# Minibinder substitutions against the PrsA PpiC domain

The target is the PpiC domain of the foldase protein PrsA from Clostridium kluyveri.

Target sequence: PNKMHLAHILVKTEDEAKKVKKRLDDGEDFAKVAKEVSQDTASKDNGGDLGTVNYDNSGYDADFMAGALALKEGAISAPVKSSFGYHIIKCIK

Starting binder sequence: MRRSREEVERAFEEIVREAEREVERRVRQLARQYPDEDELKNQLFQFMSLLSMSLLPRLYDIARSDEEGDALADRLVEHIKAAVRRELRKQ

Backbone model:
């Protein structure tokens, strides 16, 4: 489908992103981690939630979208580099 | 090279003014494009996230430390949210 409900955590470095991924793989809550570490201050207090993203209105760059499109529902990405830094992306739906 | 506190504040105020102008333009555009309230909220949130992230490099460039850059980012988001609310009341 051309729409996905996404959340993300933005950090400055790949090493920070790897640490975030490890915490999430170890079972920490995505929203809690987003609030603690995300550099996207607009979304961090709402669990990193980006809402429903679709192709015809996406402002996210190609690398971000490629990482997101590879995810199944509930999955969390490896670190994804974009012009903003490094993302850990969750496909909520 | 190194900025004074006053120079950081002036540069930050310019970034805020630029962000507020973009909010005014974009909120009007989105409100016309998305008459459905739920879809408009979705689009406004994505816009705020993209705008704030796009300005992060400039915030950290003017900041004298990472801690100051973090504080400027928090302050910027509050300005963006306030500007969005203000523009929505006009619609």
């Amino acid at each position: 489908p051309n729409k996905m409900h996404l959340a993300h955590i933005l950090v400055k470095t790949e090493d920070e992103a790897k640490k975030v991924k490890k915490r999430l793989d170890d079972g920490e809550d995505f929203a809690k981690v987003a609030k603690e570490v995300s550099q996207d201050t607009a979304s961090k207090d709402n669990g990193g939630d980006l809402g429903t993203v679709n192709y015809d209105n996406s402002g996210y760059d190609a690398d971000f979208m490629a990482g997101a499109l590879a995810l199944k529902e509930g999955a969390i990405s490896a670190p994804v580099k974009s012009s903003f830094g490094y993302h850990i992306i969750k496909c909520i739906k | 090279m190194r900025r004074s506190r006053e120079e950081v504040e002036r540069a930050f105020e310019e970034i805020v003014r630029e962000a507020e102008r973009e909010v005014e333009r974009r909120v009007r555009q989105l409100a016309r494009q998305y008459p459905d309230e739920d879809e408009l909220k979705n689009q406004l949130f994505q816009f705020m996230s993209l705008l704030s992230m796009s300005l992060l490099p400039r915030l950290y460039d003017i900041a004298r430390s990472d801690e100051e850059g973090d504080a400027l980012a928090d302050r910027l988001v509050e300005h963006i949210k306030a500007a969005v609310r203000r523009e929505l009341r006009k619609q």

All structures and binding outcomes here are computed predictions, with no affinity measurements behind them.

## p.Ala73Gln and p.Asp74Asn

Making p.Ala73Gln and p.Asp74Asn in the binder gives a large predicted loss against the template, the best design so far and here the starting sequence. In helix 3, Ala73 grazes target Thr41 and Asp74 forms a salt bridge with target Lys44. The variant has no reliable placement, so its contacts are unknown, but crowding and the lost charge are both plausible causes. The template stays.

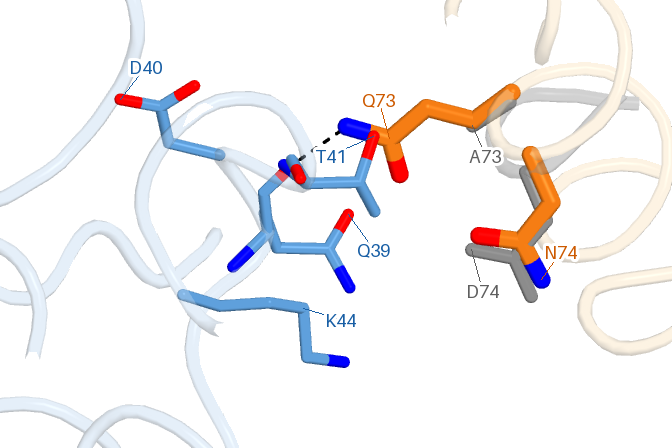
Binder p.Ala73Gln and p.Asp74Asn near target Thr41 and Lys44, with old side chains gray, new ones orange and target residues blue. These views use one predicted model apiece and draw its polar contacts as dashes; only those that persist from model to model count as bonds in the text.

## p.Gln46Met and p.Val77Ile

With p.Gln46Met and p.Val77Ile, the modelled interaction gets much weaker, and neither is kept. Binder Gln46, in helix 2, hydrogen-bonds to the backbone of target strand residues Leu50 and Thr52, while Val77 rests against target Thr41 and Ala42. No dependable complex emerges. Methionine lacks the amide for those bonds, and isoleucine may be too bulky.

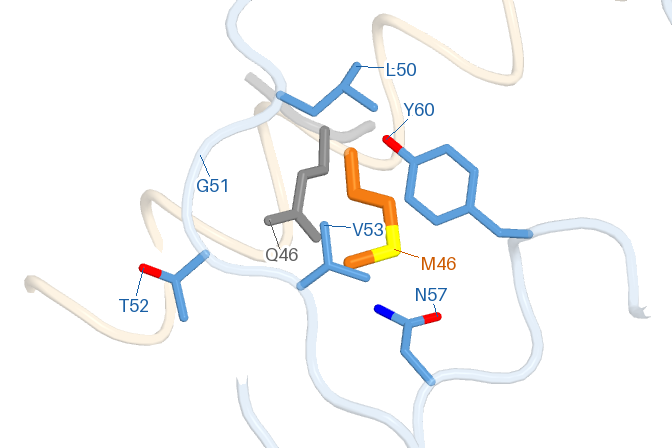
Binder p.Gln46Met beside target Leu50, Thr52 and Val53.

## p.Asn42Ser and p.Leu56Tyr

The pair p.Asn42Ser and p.Leu56Tyr is predicted to destabilize the complex severely and is dropped. Binder Asn42 lies against target Thr52 and hydrogen-bonds to its backbone, and Leu56 leans on target Gln39. The variant's position is uncertain; serine may fall short of the strand, or tyrosine may crowd the loop.

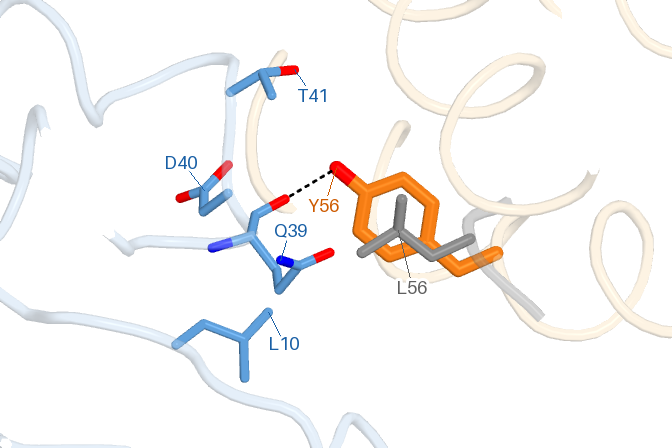
Binder p.Leu56Tyr near target Leu10 and Gln39.

## p.Phe45Tyr and p.Leu50Phe

A variant carrying p.Phe45Tyr and p.Leu50Phe is predicted to bind far more weakly, so the template stands. Binder Phe45 covers target Ala42, Ser43, Asp49 and Leu50, and the binder's own Leu50 nestles against target Gly59, Tyr60 and Phe84. Both side chains grow, which could explain why the model finds no convincing fit.

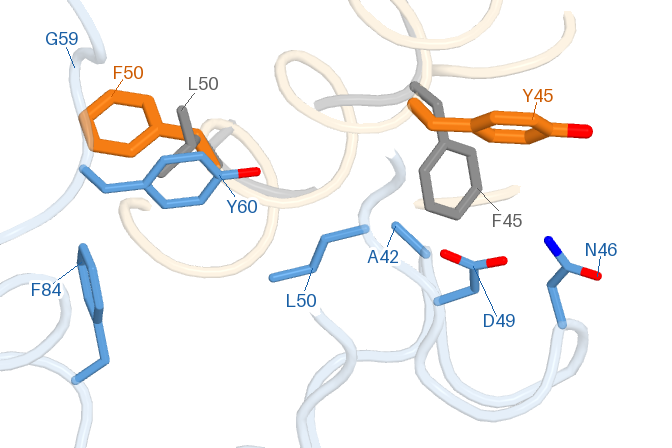
Binder p.Phe45Tyr and p.Leu50Phe with target Ala42, Asp49, Tyr60 and Phe84.

## p.Arg26Tyr and p.Gln46Ala

Together, p.Arg26Tyr and p.Gln46Ala are predicted to diminish binding sharply and are discarded. The binder no longer docks reliably. Its Arg26, in helix 1, has no lasting target contact in the template, so suspicion falls on alanine, which cannot replace the hydrogen bonds from Gln46 to the target strand.

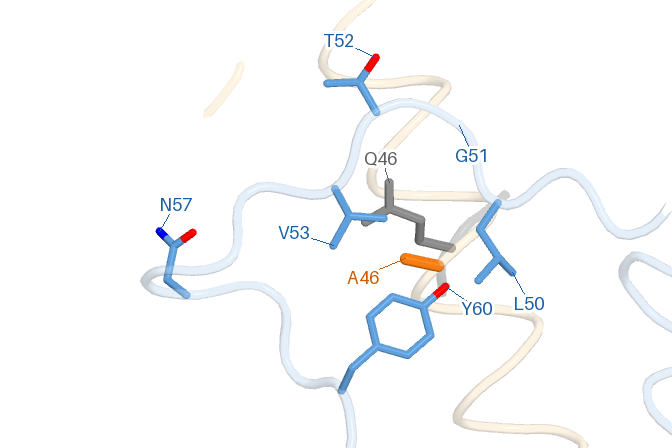
Binder p.Gln46Ala facing target Leu50 and Thr52.

## p.Gln46Val and p.Ala73Ile

For p.Gln46Val with p.Ala73Ile, the predicted loss is large, and the template is unchanged. No trustworthy arrangement is found. Valine removes the amide that binds the target backbone, and isoleucine adds bulk beside target Thr41. Both are also beta-branched, which helices tend to disfavor.

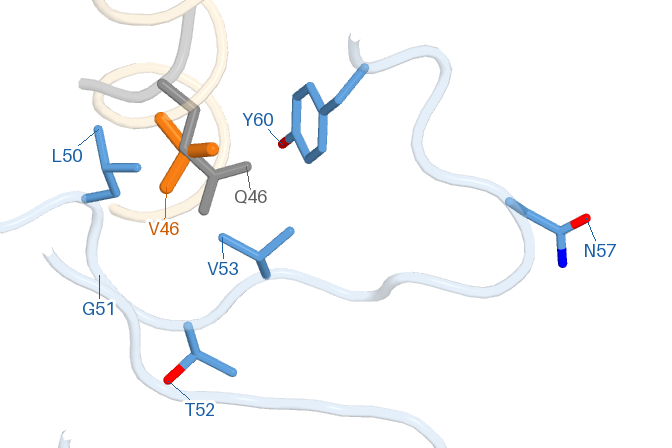
Binder p.Gln46Val next to target Leu50, Thr52 and Val53.

## p.Gln43Glu and p.Gln46Pro

Combining p.Gln43Glu with p.Gln46Pro makes the modelled interaction much weaker, and both are left behind. Binder Gln43 only brushes target Asn57. Proline is the likelier reason the docking becomes uncertain, since it gives up the hydrogen bonds of Gln46 and may distort helix 2.

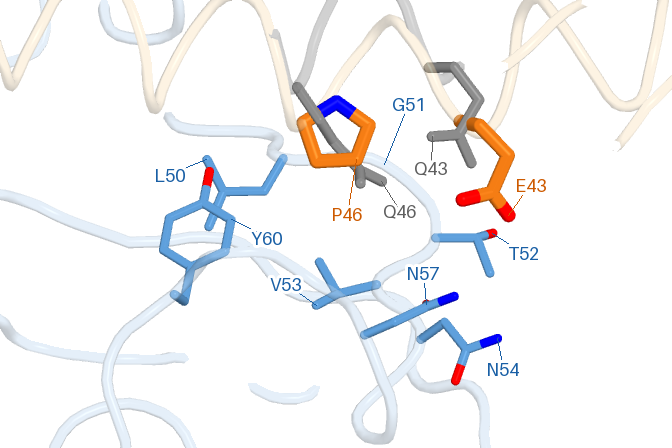
Binder p.Gln43Glu and p.Gln46Pro near target Leu50, Thr52 and Asn57.

## p.Tyr60His and p.Asp74Glu

The substitutions p.Tyr60His and p.Asp74Glu are predicted to boost binding, and this variant becomes the template. Binder Tyr60 lies against target Lys12 and hydrogen-bonds to Gln39, whereas histidine just skims Lys12. Glu74 retains the salt bridge to target Lys44, though it comes near the like-charged Asp45. Binder Phe45 also loses its packing on target Ala42. The longer acid may reach the lysine more comfortably, but the contacts do not clearly explain the gain.

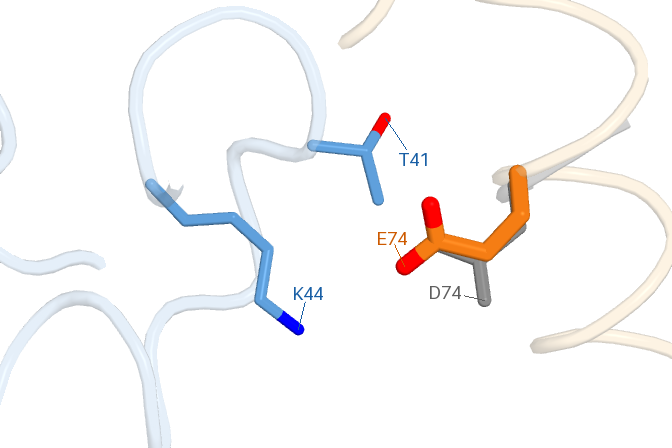
Binder p.Asp74Glu beside target Thr41 and Lys44.

## p.Gln46Tyr and p.Ser49Tyr

Introducing p.Gln46Tyr and p.Ser49Tyr is predicted to destabilize the complex greatly; the template is retained. Binder Gln46 bonds to the target strand and Ser49 to target Asp40. Rings at these close polar contacts probably cannot preserve the geometry, although the variant has no credible pose to confirm this.

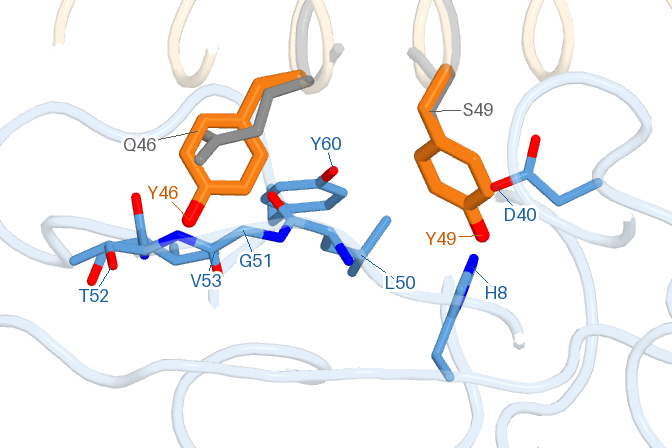
Binder p.Gln46Tyr and p.Ser49Tyr, laid onto the earlier design's pose, near target Asp40, Leu50 and Thr52.

## p.Leu50Trp and p.Glu74Asp

With p.Leu50Trp and p.Glu74Asp, the binder is predicted to bind much more weakly, and neither carries forward. Its placement becomes unreliable. Aspartate at binder position 74 already pairs with target Lys44 in the starting design, so the stronger suspect is tryptophan, which may overfill the space by target Gly59, Tyr60 and Phe84.

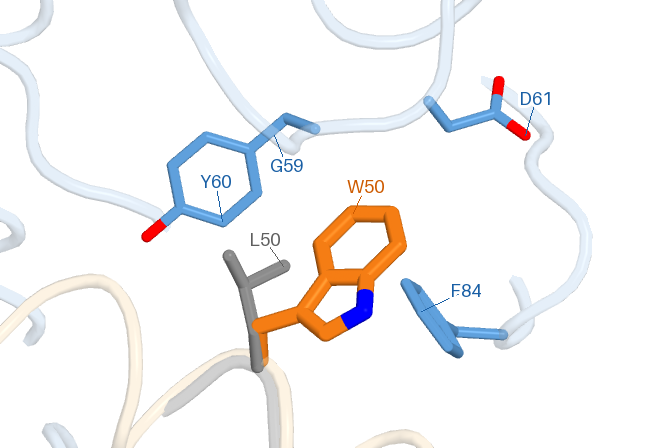
Binder p.Leu50Trp against target Gly59, Tyr60 and Phe84.

## p.Asn42Asp and p.Leu50Gly

The variant with p.Asn42Asp and p.Leu50Gly shows a steep predicted loss and is set aside. No well-defined complex is modelled. Aspartate lacks the side-chain donor that binder Asn42 may use on the backbone of target Thr52. Glycine removes the leucine's hydrophobic packing and may loosen the helix.

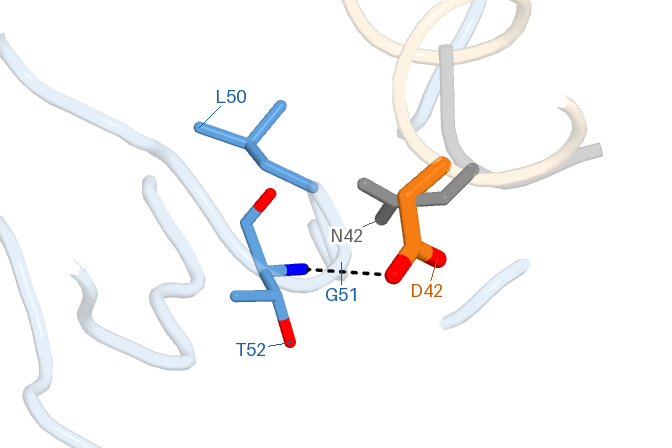
Binder p.Asn42Asp beside target Gly51 and Thr52.

## p.Leu50Phe and p.Glu74Arg

Pairing p.Leu50Phe with p.Glu74Arg is predicted to diminish binding drastically, so the template stays. The model cannot settle on a binding mode. Arginine puts a positive charge where binder Glu74 pairs with target Lys44, and phenylalanine may again fit the aromatic patch poorly.

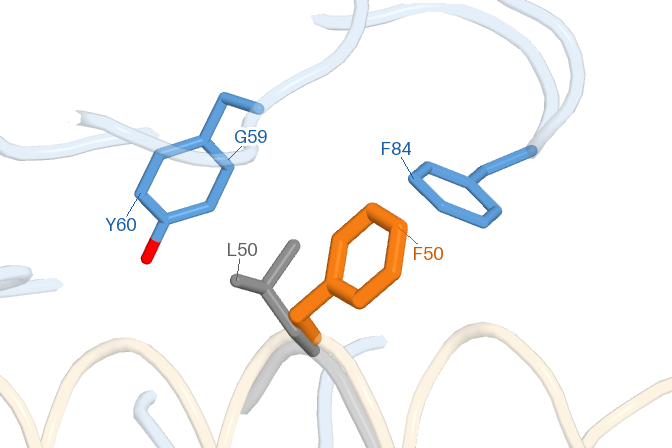
Binder p.Leu50Phe against target Gly59, Tyr60 and Phe84.

## p.Ser49Ala and p.Leu50Ile

Under p.Ser49Ala and p.Leu50Ile, the modelled interaction gets far weaker, and the pair is rejected. Even these conservative changes leave the pose in doubt. Alanine lacks the hydroxyl that bonds to target Asp40, and isoleucine branches closer to the backbone than leucine, so it may meet target Tyr60 and Phe84 less well.

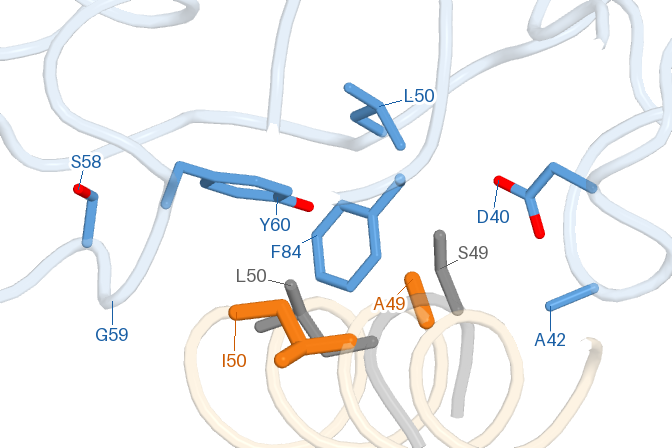
Binder p.Ser49Ala and p.Leu50Ile with target Asp40, Tyr60 and Phe84.

## p.Met53Lys and p.Ser54Ile

A large predicted loss follows p.Met53Lys and p.Ser54Ile, and the template holds. Binder Met53 sits among target His8, Leu10, Asp40 and Phe84, while Ser54 lightly touches Phe84. The variant cannot be placed with confidence. Burying a lysine there is probably costly despite the nearby aspartate, and isoleucine may crowd Phe84.

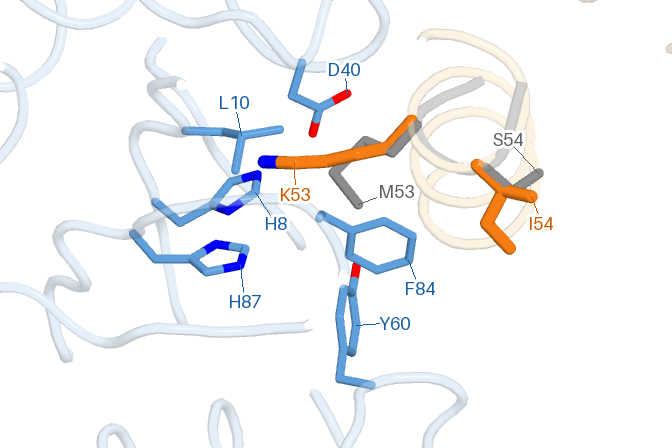
Binder p.Met53Lys and p.Ser54Ile, laid onto the earlier design's pose, near target His8, Leu10, Asp40 and Phe84.

## p.Gln29Glu and p.Phe45Gln

Together, p.Gln29Glu and p.Phe45Gln are predicted to stabilize the complex, and both enter the template. Binder position 29, in helix 1, makes no persistent target contact before or after. Phe45 has none left in the outgoing template either, but Gln45 hydrogen-bonds to the backbone of target Ala42 and rests on target Leu50. Binder Ser52 also gains a hydrogen bond to target Asp40. An amide seems to suit this loop edge better than a ring, though Glu29 may contribute indirectly.

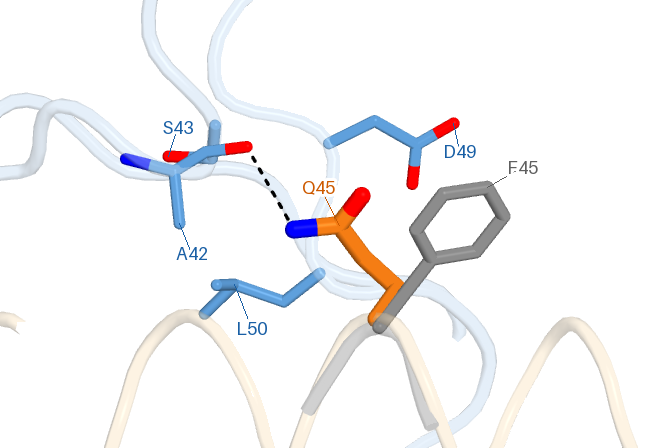
Binder p.Phe45Gln beside target Ala42 and Leu50.

## p.Ser54Ile and p.Leu56Met

The combination of p.Ser54Ile and p.Leu56Met is predicted to bind far more weakly and is not adopted. Binder Ser54 only grazes target Phe84, as Leu56 now does Leu10 and Gln39. Such light contacts do little to explain the lack of a reliable pose, although isoleucine at 54 recurs and may simply not fit.

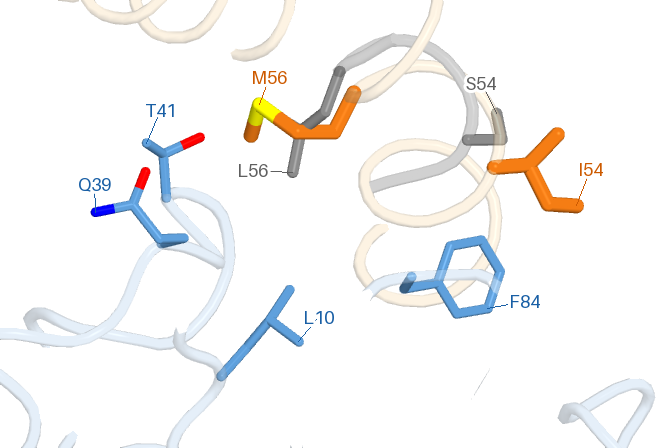
Binder p.Ser54Ile and p.Leu56Met near target Leu10, Gln39 and Phe84.

## p.Asp70Asn and p.Ala73Val

With p.Asp70Asn and p.Ala73Val, the modelled interaction gets much weaker, leaving the template in place. Binder Asp70 forms a salt bridge with target Lys12, whereas neutral Asn70 merely brushes Gln39. Val73 touches target Thr41 as lightly as alanine does, and binder Ser52 loses its bond to target Asp40. The missing charge pair is a plausible cause, but the valine's bulk may also matter.

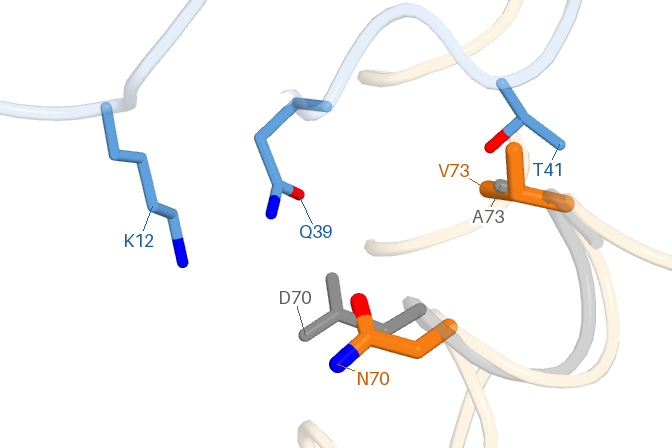
Binder p.Asp70Asn and p.Ala73Val near target Lys12, Gln39 and Thr41.

## p.Asn42His and p.Leu56Gln

The pair p.Asn42His and p.Leu56Gln is predicted to diminish binding and is not kept. His42 preserves the asparagine's contacts with target Gly51 and Thr52, adds hydrogen bonding to Thr52 and reaches His5. Gln56 trades the leucine's light contacts for a bond to the backbone of target Gln39. However, binder Gln46 loses its bond to the backbone of target Leu50, and binder Ser52 switches from target Asp40 to Thr41. The new bonds apparently do not compensate for those disturbed.

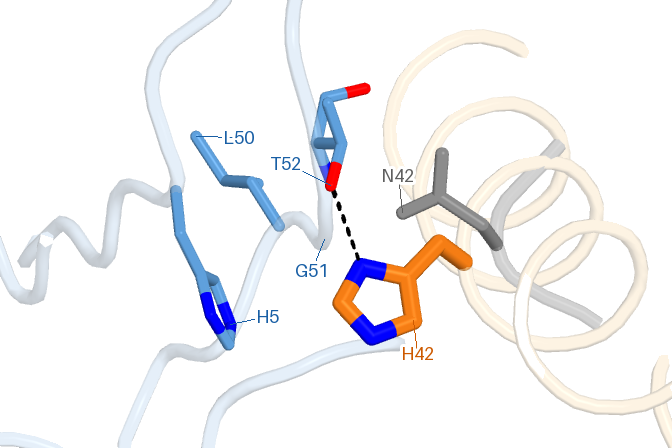
Binder p.Asn42His beside target His5, Gly51 and Thr52.

## p.Ser52Ala and p.Val77Gly

A predicted gain comes with p.Ser52Ala and p.Val77Gly, and both are kept. Ala52 gives up the serine's hydrogen bond to target Asp40 and lightly touches Asp40, Thr41 and Ala42. Gly77 just skims Thr41, where valine packs against Thr41 and Ala42. Binder Glu74 now lies against target Lys44, and binder Lys81 forms a salt bridge with target Asp45, although binder Glu78 also nears that acid. Smaller side chains may let helix 3 settle closer to this loop, but neither substitution is tested alone.

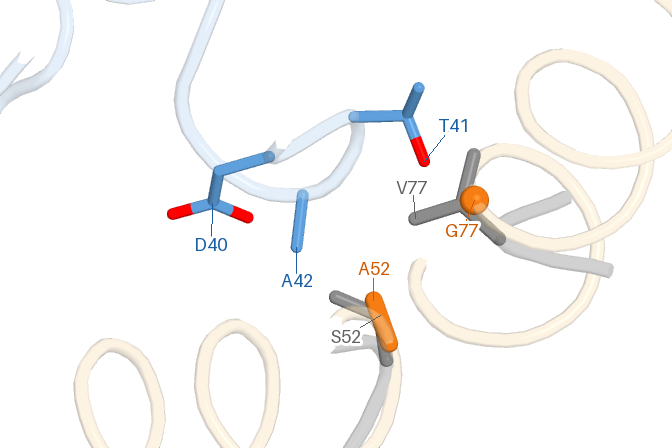
Binder p.Ser52Ala and p.Val77Gly next to target Asp40, Thr41 and Ala42.

## What the predictions favor

The best design overall carries p.Gln29Glu, p.Phe45Gln, p.Ser52Ala, p.Tyr60His, p.Asp74Glu and p.Val77Gly. It is predicted to bind much more tightly than the start, with a confidently modelled interface.

Final binder sequence: MRRSREEVERAFEEIVREAEREVERRVRELARQYPDEDELKNQLQQFMSLLAMSLLPRLHDIARSDEEGDALAERLGEHIKAAVRRELRKQ

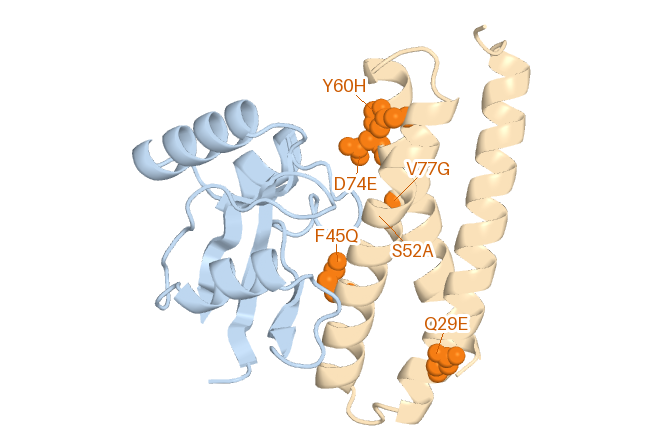
The whole final complex, with the target pale blue, the binder pale orange and side chains that differ from the start as orange spheres.

Every variant changes a pair of residues, so preferences at single positions are inferences. On binder helix 2, the predictions favor amides that can bond to the target backbone: Asn42 to Thr52, Gln46 to Leu50 and Thr52, and Gln45 to Ala42. They also favor a small hydroxyl at binder position 49 for target Asp40. The hydrophobic contacts call for flexible, medium-sized side chains, with binder Leu50 on target Gly59, Tyr60 and Phe84, and binder Met53 among target His8, Leu10, Asp40 and Phe84.

On helix 3, the favored charges complement the target's loops: binder Asp70 for Lys12, Glu74 for Lys44 and Lys81 for Asp45. Small residues at binder positions 52, 73 and 77 suit the loop around target Thr41, which the backbone of Ala73 hydrogen-bonds to in the final model.

The predictions argue against replacing binder Gln46 or Leu50, charging position 53, adding bulk at 49, 54, 73 or 77, and neutralizing or reversing the acids that face the target's lysines.